Biochemist: The target is a bacterial VOC family protein, with this sequence: MKNLSQVDHVAIQTTNIKSTISWYENYFSCEIIFEDKTWALLKFKNINIALVNPNEHPPHIAFKVDNIFEHGKPSTHRDGVNYIYKKDDFGNVFELVENIKI

The starting design is an 82-residue minibinder: SLTLKEYVDDAVEFYEEQLAAAKSPKEKAILRKKIDILKNHPALQEAAKNPNVRPVGMAVVADKNGKVTLEGRWKVVPPSQQ

The predicted pose of the binder on its target:
């Protein structure tokens, strides 16, 4: 059985975190995992959507990893999740995150 | 891929660096708990003695109340598959 990688979230940019949360909650059924002034994380059935301030984060896709430390020295989000931003050979930014069940 | 022991050692080093740089008592307390669980969790320590064991989805997590838990699991990978 092939052990496939898991996507954790897709990050989209917004300059207005609160208003965008309200829009997605009104249009879809989702839960707020985290919210502050610069980013938010919305839980959907199969993956999460991160809302990020363009001044702080690029658009990206994040992948869960088994061991963050084998990929480099991580940084830590305000919610305590360790992460590493990387760029593929084609210029796309992606993120590696610890696999935390909520 | 790195062994479970290498994960534990790397994580301890990382959180010890964060503890040394931490400013608030709450942050320090959480970091000490993370280091403590990595060093003293009985099942983790026993599994880490086996060089064929690999981490699966490992993280050390603190909740909003400062409770720290070890998330994830580990698996034995036969030498023929390493």

Where do they meet?

Structural biologist: Mostly along the target's loops and strands. The binder's first helix lies across target Phe69, Lys73, Pro74, Thr76 and Asn82, while binder residues 55 to 61 run past target Asp66, Asn67, Glu98 and Ile100. All structures and binding outcomes here are predictions, untested by experiment.

Biochemist: What happens with Met58Arg?

Structural biologist: Binder Met58 sits in a loop, sharing a backbone hydrogen bond with target Asp66. The mutant is predicted to bind more weakly, so the starting design stays. Arg58 hydrogen-bonds to the backbone of target Gly80, pairs its own backbone with Asn99 and lies against Glu98 and Ile100. Binder Ala59 loses those last two contacts, suggesting that arginine gains its place at a neighbor's expense.

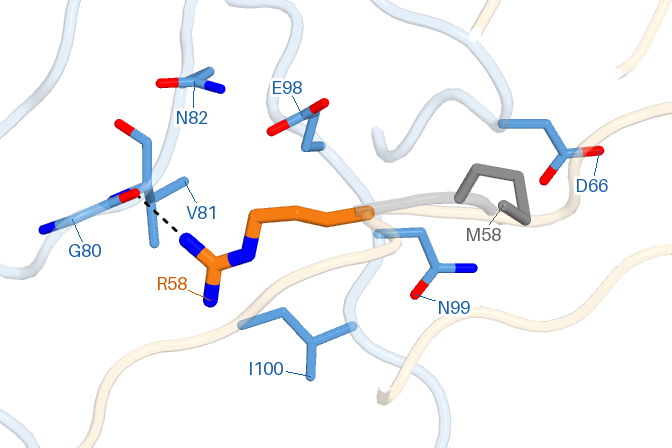
Met58Arg, with the old side chain gray, the new one orange and target residues blue, including Asp66, Gly80, Glu98, Asn99 and Ile100. Only one of the repeated predictions is pictured each time, with dashes for its possible hydrogen bonds; some don't hold up in repeat predictions, and the text doesn't count them.

Biochemist: And Val61Phe?

Structural biologist: Val61, on the binder's second strand, rests against target Ile100. Predicted affinity rises, and this mutant becomes the current lead. The ring keeps Ile100 and also reaches target Gly80 in this model, so it may cover the patch more fully.

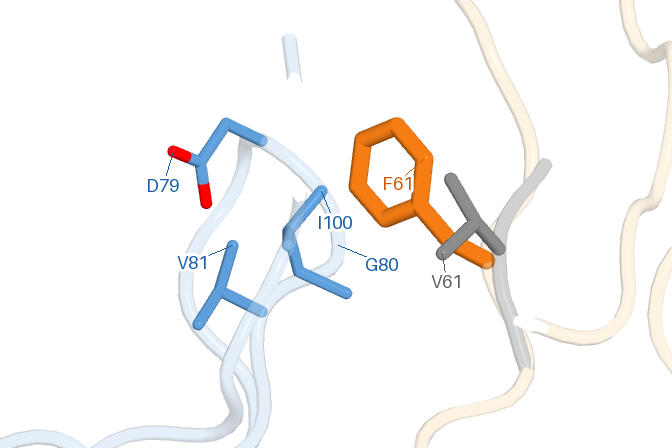
Val61Phe beside target Asp79, Gly80, Val81 and Ile100.

Biochemist: What does Gln18Glu do on that background?

Structural biologist: Gln18, in the binder's first helix, hydrogen-bonds to target Thr76. Predicted affinity falls sharply, and no reliable bound arrangement emerges. Glutamate has nearly the same shape, but it is charged and lacks the amide's hydrogen-bond donor. Either difference could matter beside that threonine.

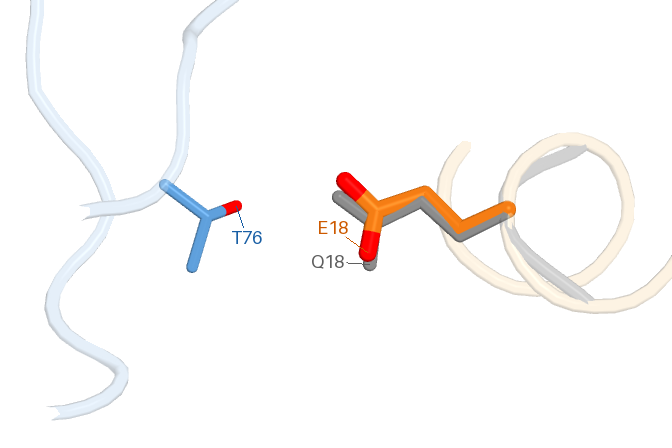
Gln18Glu laid onto the earlier design's pose, with target Thr76.

Biochemist: How about Tyr7Ser?

Structural biologist: Tyr7, earlier in the same helix, lies against target Asn67 and Phe69. This mutant is predicted to bind far more weakly, and its placement on the target is uncertain. Serine retains a hydroxyl but probably cannot replace the broad packing surface of an aromatic ring.

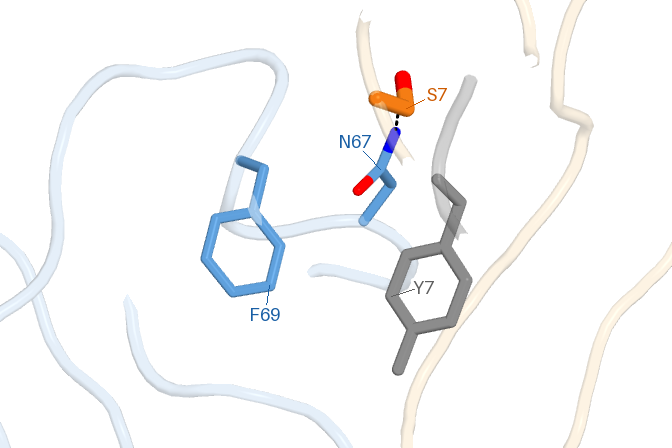
Tyr7Ser with target Asn67 and Phe69.

Biochemist: What about Glu17Leu?

Structural biologist: Glu17, also on that helix, forms a salt bridge with target Lys73. The swap is predicted to be strongly deleterious. There is no trustworthy complex to inspect, but leucine cannot pair with a positive charge, so losing the bridge is the likely cost.

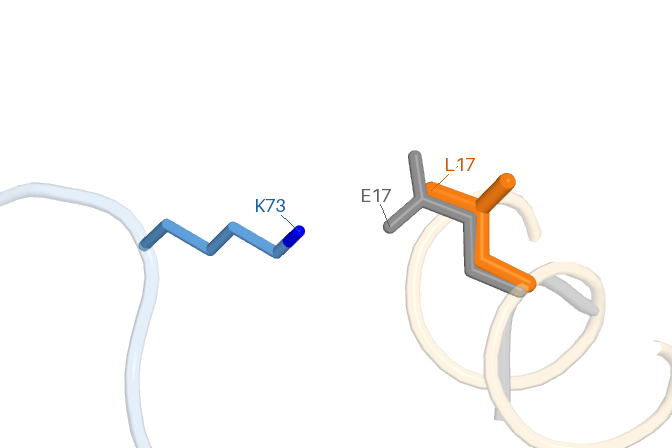
Glu17Leu superimposed on the earlier design's pose, beside target Lys73.

Biochemist: And Pro55Gln?

Structural biologist: Pro55, in the binder's first strand, contacts target Asn67. Predicted affinity is much lower with glutamine, and the binder cannot be placed with confidence. Proline restricts the backbone, so it may both supply a compact contact and position the following loop against target Asp66.

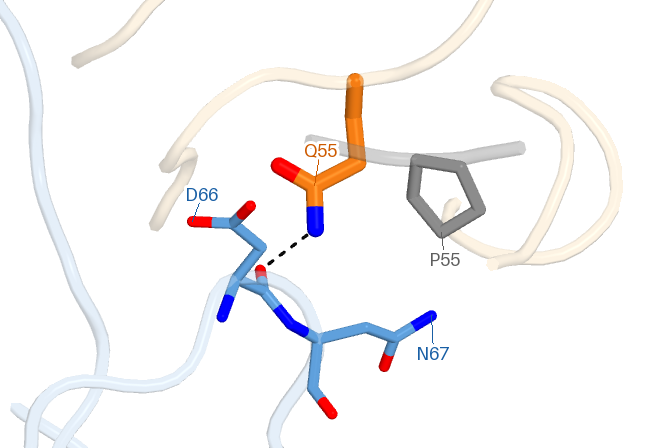
Pro55Gln near target Asp66 and Asn67.

Biochemist: What comes of Ala11Lys?

Structural biologist: Ala11 puts a methyl group from the binder's first helix against target Phe69. Predicted affinity drops steeply, leaving no dependable picture of the new contacts. A long, charged side chain probably fits poorly where the helix approaches that ring so closely.

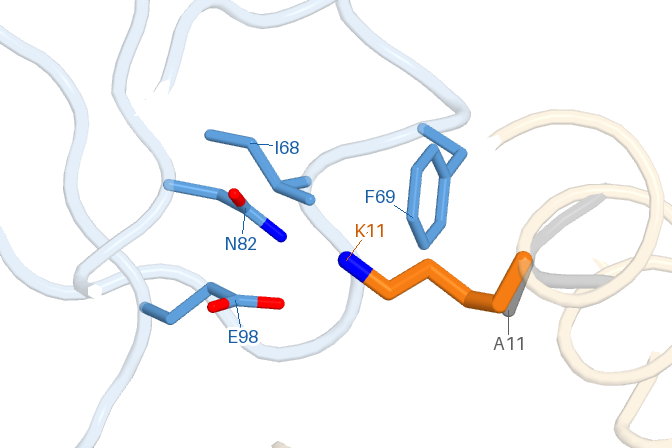
Ala11Lys laid onto the earlier design's pose, with target Ile68, Phe69, Asn82 and Glu98.

Biochemist: How does Leu2Asn fare?

Structural biologist: Leu2, in the binder's N-terminal loop, leans on target Glu70 and hydrogen-bonds to it through the binder backbone. The mutant is predicted to bind more tightly, so the current lead now carries Asn2 and Phe61. Asparagine makes the same contacts, which leaves the gain unexplained, though a polar residue may be more comfortable beside glutamate.

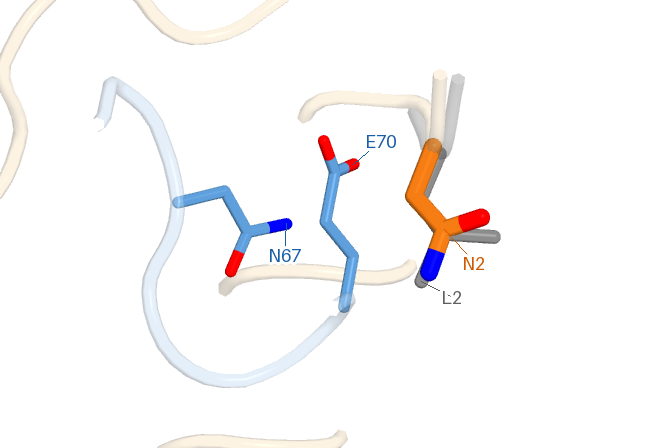
Leu2Asn with target Asn67 and Glu70.

Biochemist: What about Lys34Ser?

Structural biologist: Lys34, on the binder's second helix, only grazes target Gly80. Predicted affinity is far lower, and the bound arrangement becomes uncertain. So slight a contact hardly accounts for that. The lysine might support the binder's own fold or contribute a useful charge.

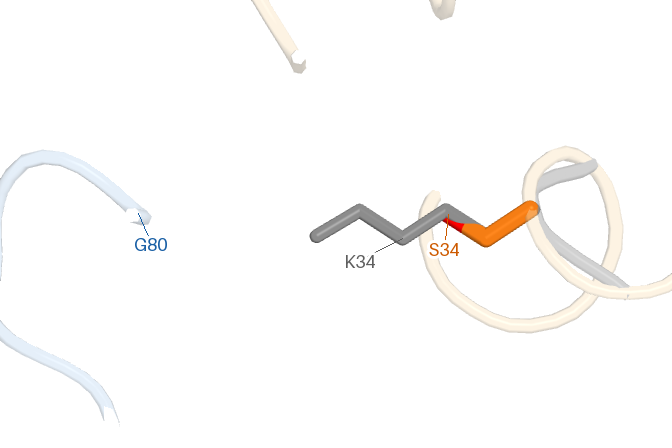
Lys34Ser superimposed on the earlier design's pose, near target Gly80.

Biochemist: And Ala59Glu?

Structural biologist: Ala59, on the binder's second strand, nestles against target Glu98 and Ile100. This mutant is predicted to bind much more weakly. Glu59 keeps both contacts, adds target Asn99 and hydrogen-bonds to its backbone, but binder Phe61 loses Ile100. That lost packing and a negative charge beside Glu98 plausibly outweigh the new bond.

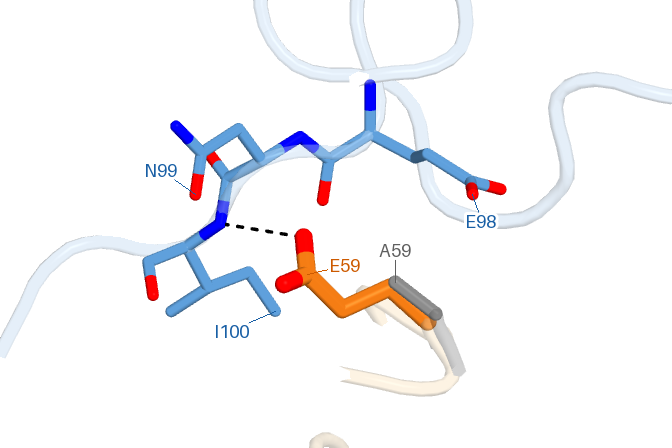
Ala59Glu with target Glu98, Asn99 and Ile100.

Biochemist: What does Asp10Ile do?

Structural biologist: Asp10, in the binder's first helix, borders target Phe69. Predicted affinity falls. Ile10 still touches the ring, while binder Asn2 stops packing against target Glu70. Although isoleucine is a natural partner for phenylalanine, its branched shape may shift how this end of the binder sits.

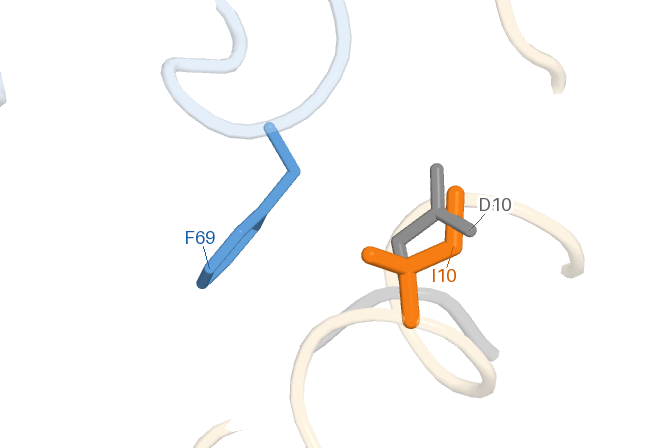
Asp10Ile beside target Phe69.

Biochemist: How about Phe61Ala?

Structural biologist: In the current lead, binder Phe61 packs against target Ile100 alone. The swap is predicted to be roughly neutral, and Phe61 is kept. Alanine also reaches Ile100, so the ring appears dispensable here, and size alone cannot explain the earlier advantage over valine.

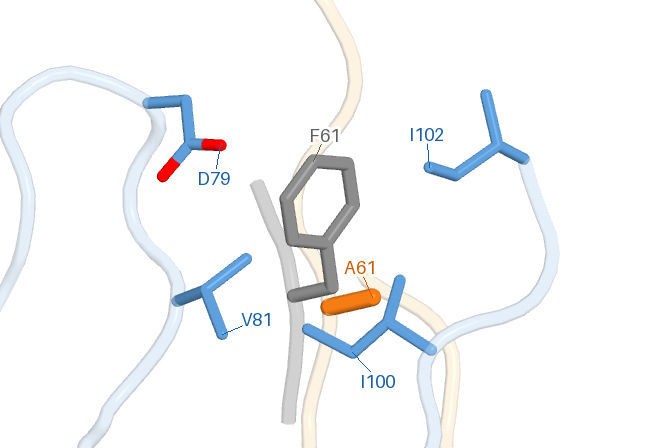
Phe61Ala with target Asp79, Val81, Ile100 and Ile102.

Biochemist: And Phe14Leu?

Structural biologist: Phe14, on the binder's first helix, spans target Phe69, Pro74 and Asn82. The mutant is predicted to bind more weakly. Leucine holds only Phe69, although binder Gly57 gains a bond between its backbone and that of target Asp66. It seems to take the ring's reach, beyond simple hydrophobicity, to bridge all three residues.

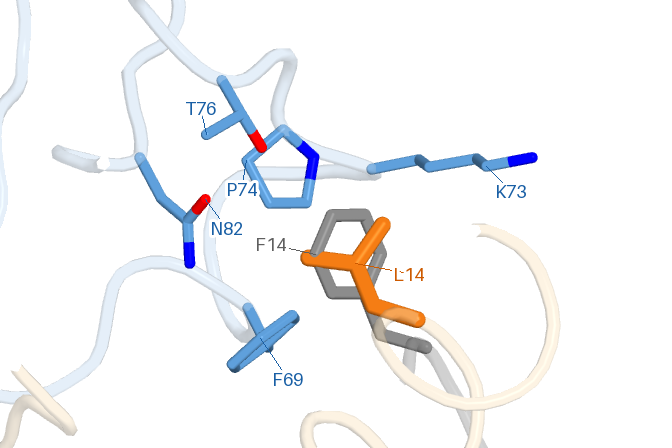
Phe14Leu among target Phe69, Lys73, Pro74, Thr76 and Asn82.

Biochemist: What happens with Glu71Pro?

Structural biologist: Glu71, on the binder's third strand, brushes target Asn99, Ile100 and Lys101. The swap is predicted to be deleterious. Proline makes only glancing contact with target Ile100 and Ile102. It removes a backbone hydrogen-bond donor and often distorts strands, which may be the cost here.

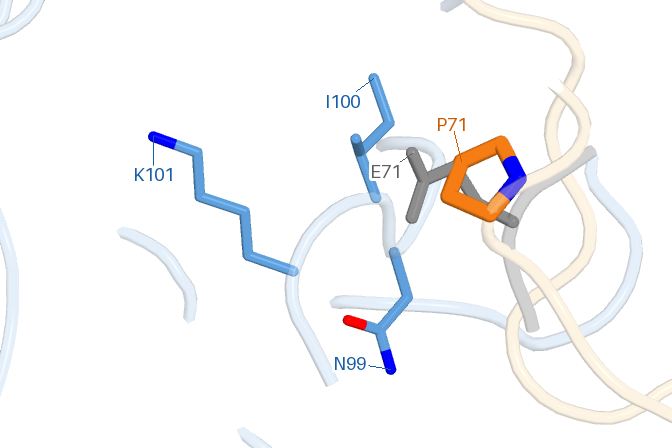
Glu71Pro near target Asn99, Ile100 and Lys101.

Biochemist: What about Lys34Asn?

Structural biologist: This again replaces the second-helix lysine that skims target Gly80. Predicted affinity falls a long way, with no convincing placement of the binder. Two short, neutral side chains now behave alike, suggesting that lysine's length or charge matters, though the interface contacts do not show why.

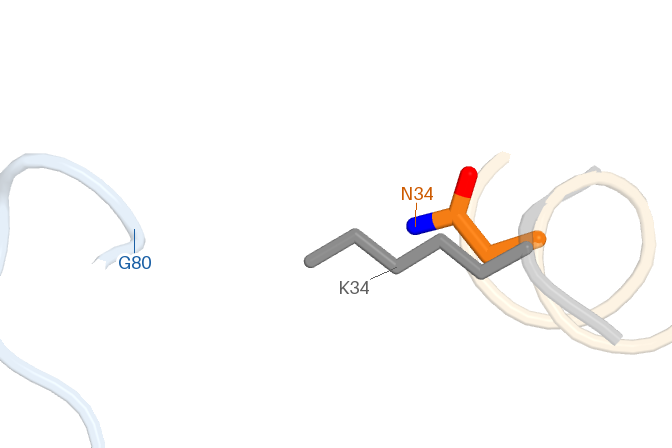
Lys34Asn laid onto the earlier design's pose, with target Gly80.

Biochemist: And Glu71His?

Structural biologist: The current lead still has Glu71, lightly touching target Asn99, Ile100 and Lys101. Predicted affinity is essentially unchanged, and the swap is not carried forward. His71 hydrogen-bonds to the backbone of target Lys101, and binder Phe61 picks up target Val81, without evident net benefit. The negative charge therefore seems optional, which fits a backbone explanation for the proline result.

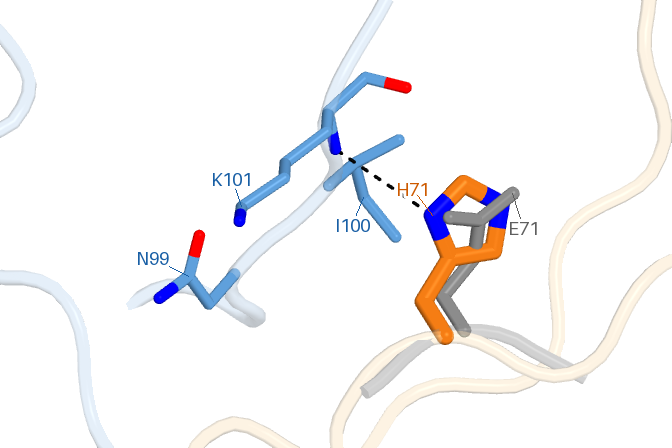
Glu71His beside target Asn99, Ile100 and Lys101.

Biochemist: Which design comes out best overall?

Structural biologist: The one carrying Leu2Asn and Val61Phe. It is predicted to bind more tightly than the starting design, and its interface is modelled with confidence. Its sequence is: SNTLKEYVDDAVEFYEEQLAAAKSPKEKAILRKKIDILKNHPALQEAAKNPNVRPVGMAVFADKNGKVTLEGRWKVVPPSQQ

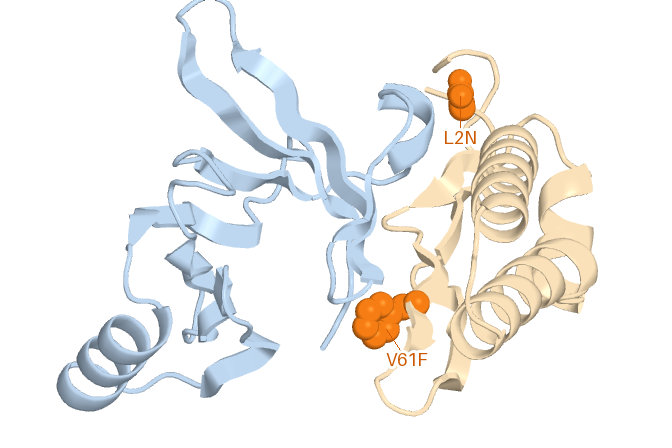
The whole final complex, with the target pale blue, the binder pale orange and the side chains from Leu2Asn and Val61Phe as orange spheres.

Biochemist: So what does this target want from a binder?

Structural biologist: The predictions favor a helix fitted closely around target Phe69, with aromatic rings at binder positions 7 and 14 and a small alanine at 11. Further along, they favor specific polar partners: binder Glu17 for target Lys73, and the neutral amide of binder Gln18 for target Thr76. In the neighboring stretch, they favor binder Pro55 against target Asn67, a loop whose backbone meets target Asp66, and a small, uncharged residue at 59 against target Glu98 and Ile100.

Elsewhere on the binder, asparagine is preferred to leucine at 2, aspartate to isoleucine at 10, and lysine to short polar residues at 34. Position 61 accepts phenylalanine or alanine, and 71 accepts glutamate or histidine. The predictions argue against shrinking the rings at 7 and 14, putting long charged side chains at 11, 58 or 59, and placing proline at 71. An extra hydrogen bond is not enough to raise predicted affinity here, particularly when it comes at the price of existing packing.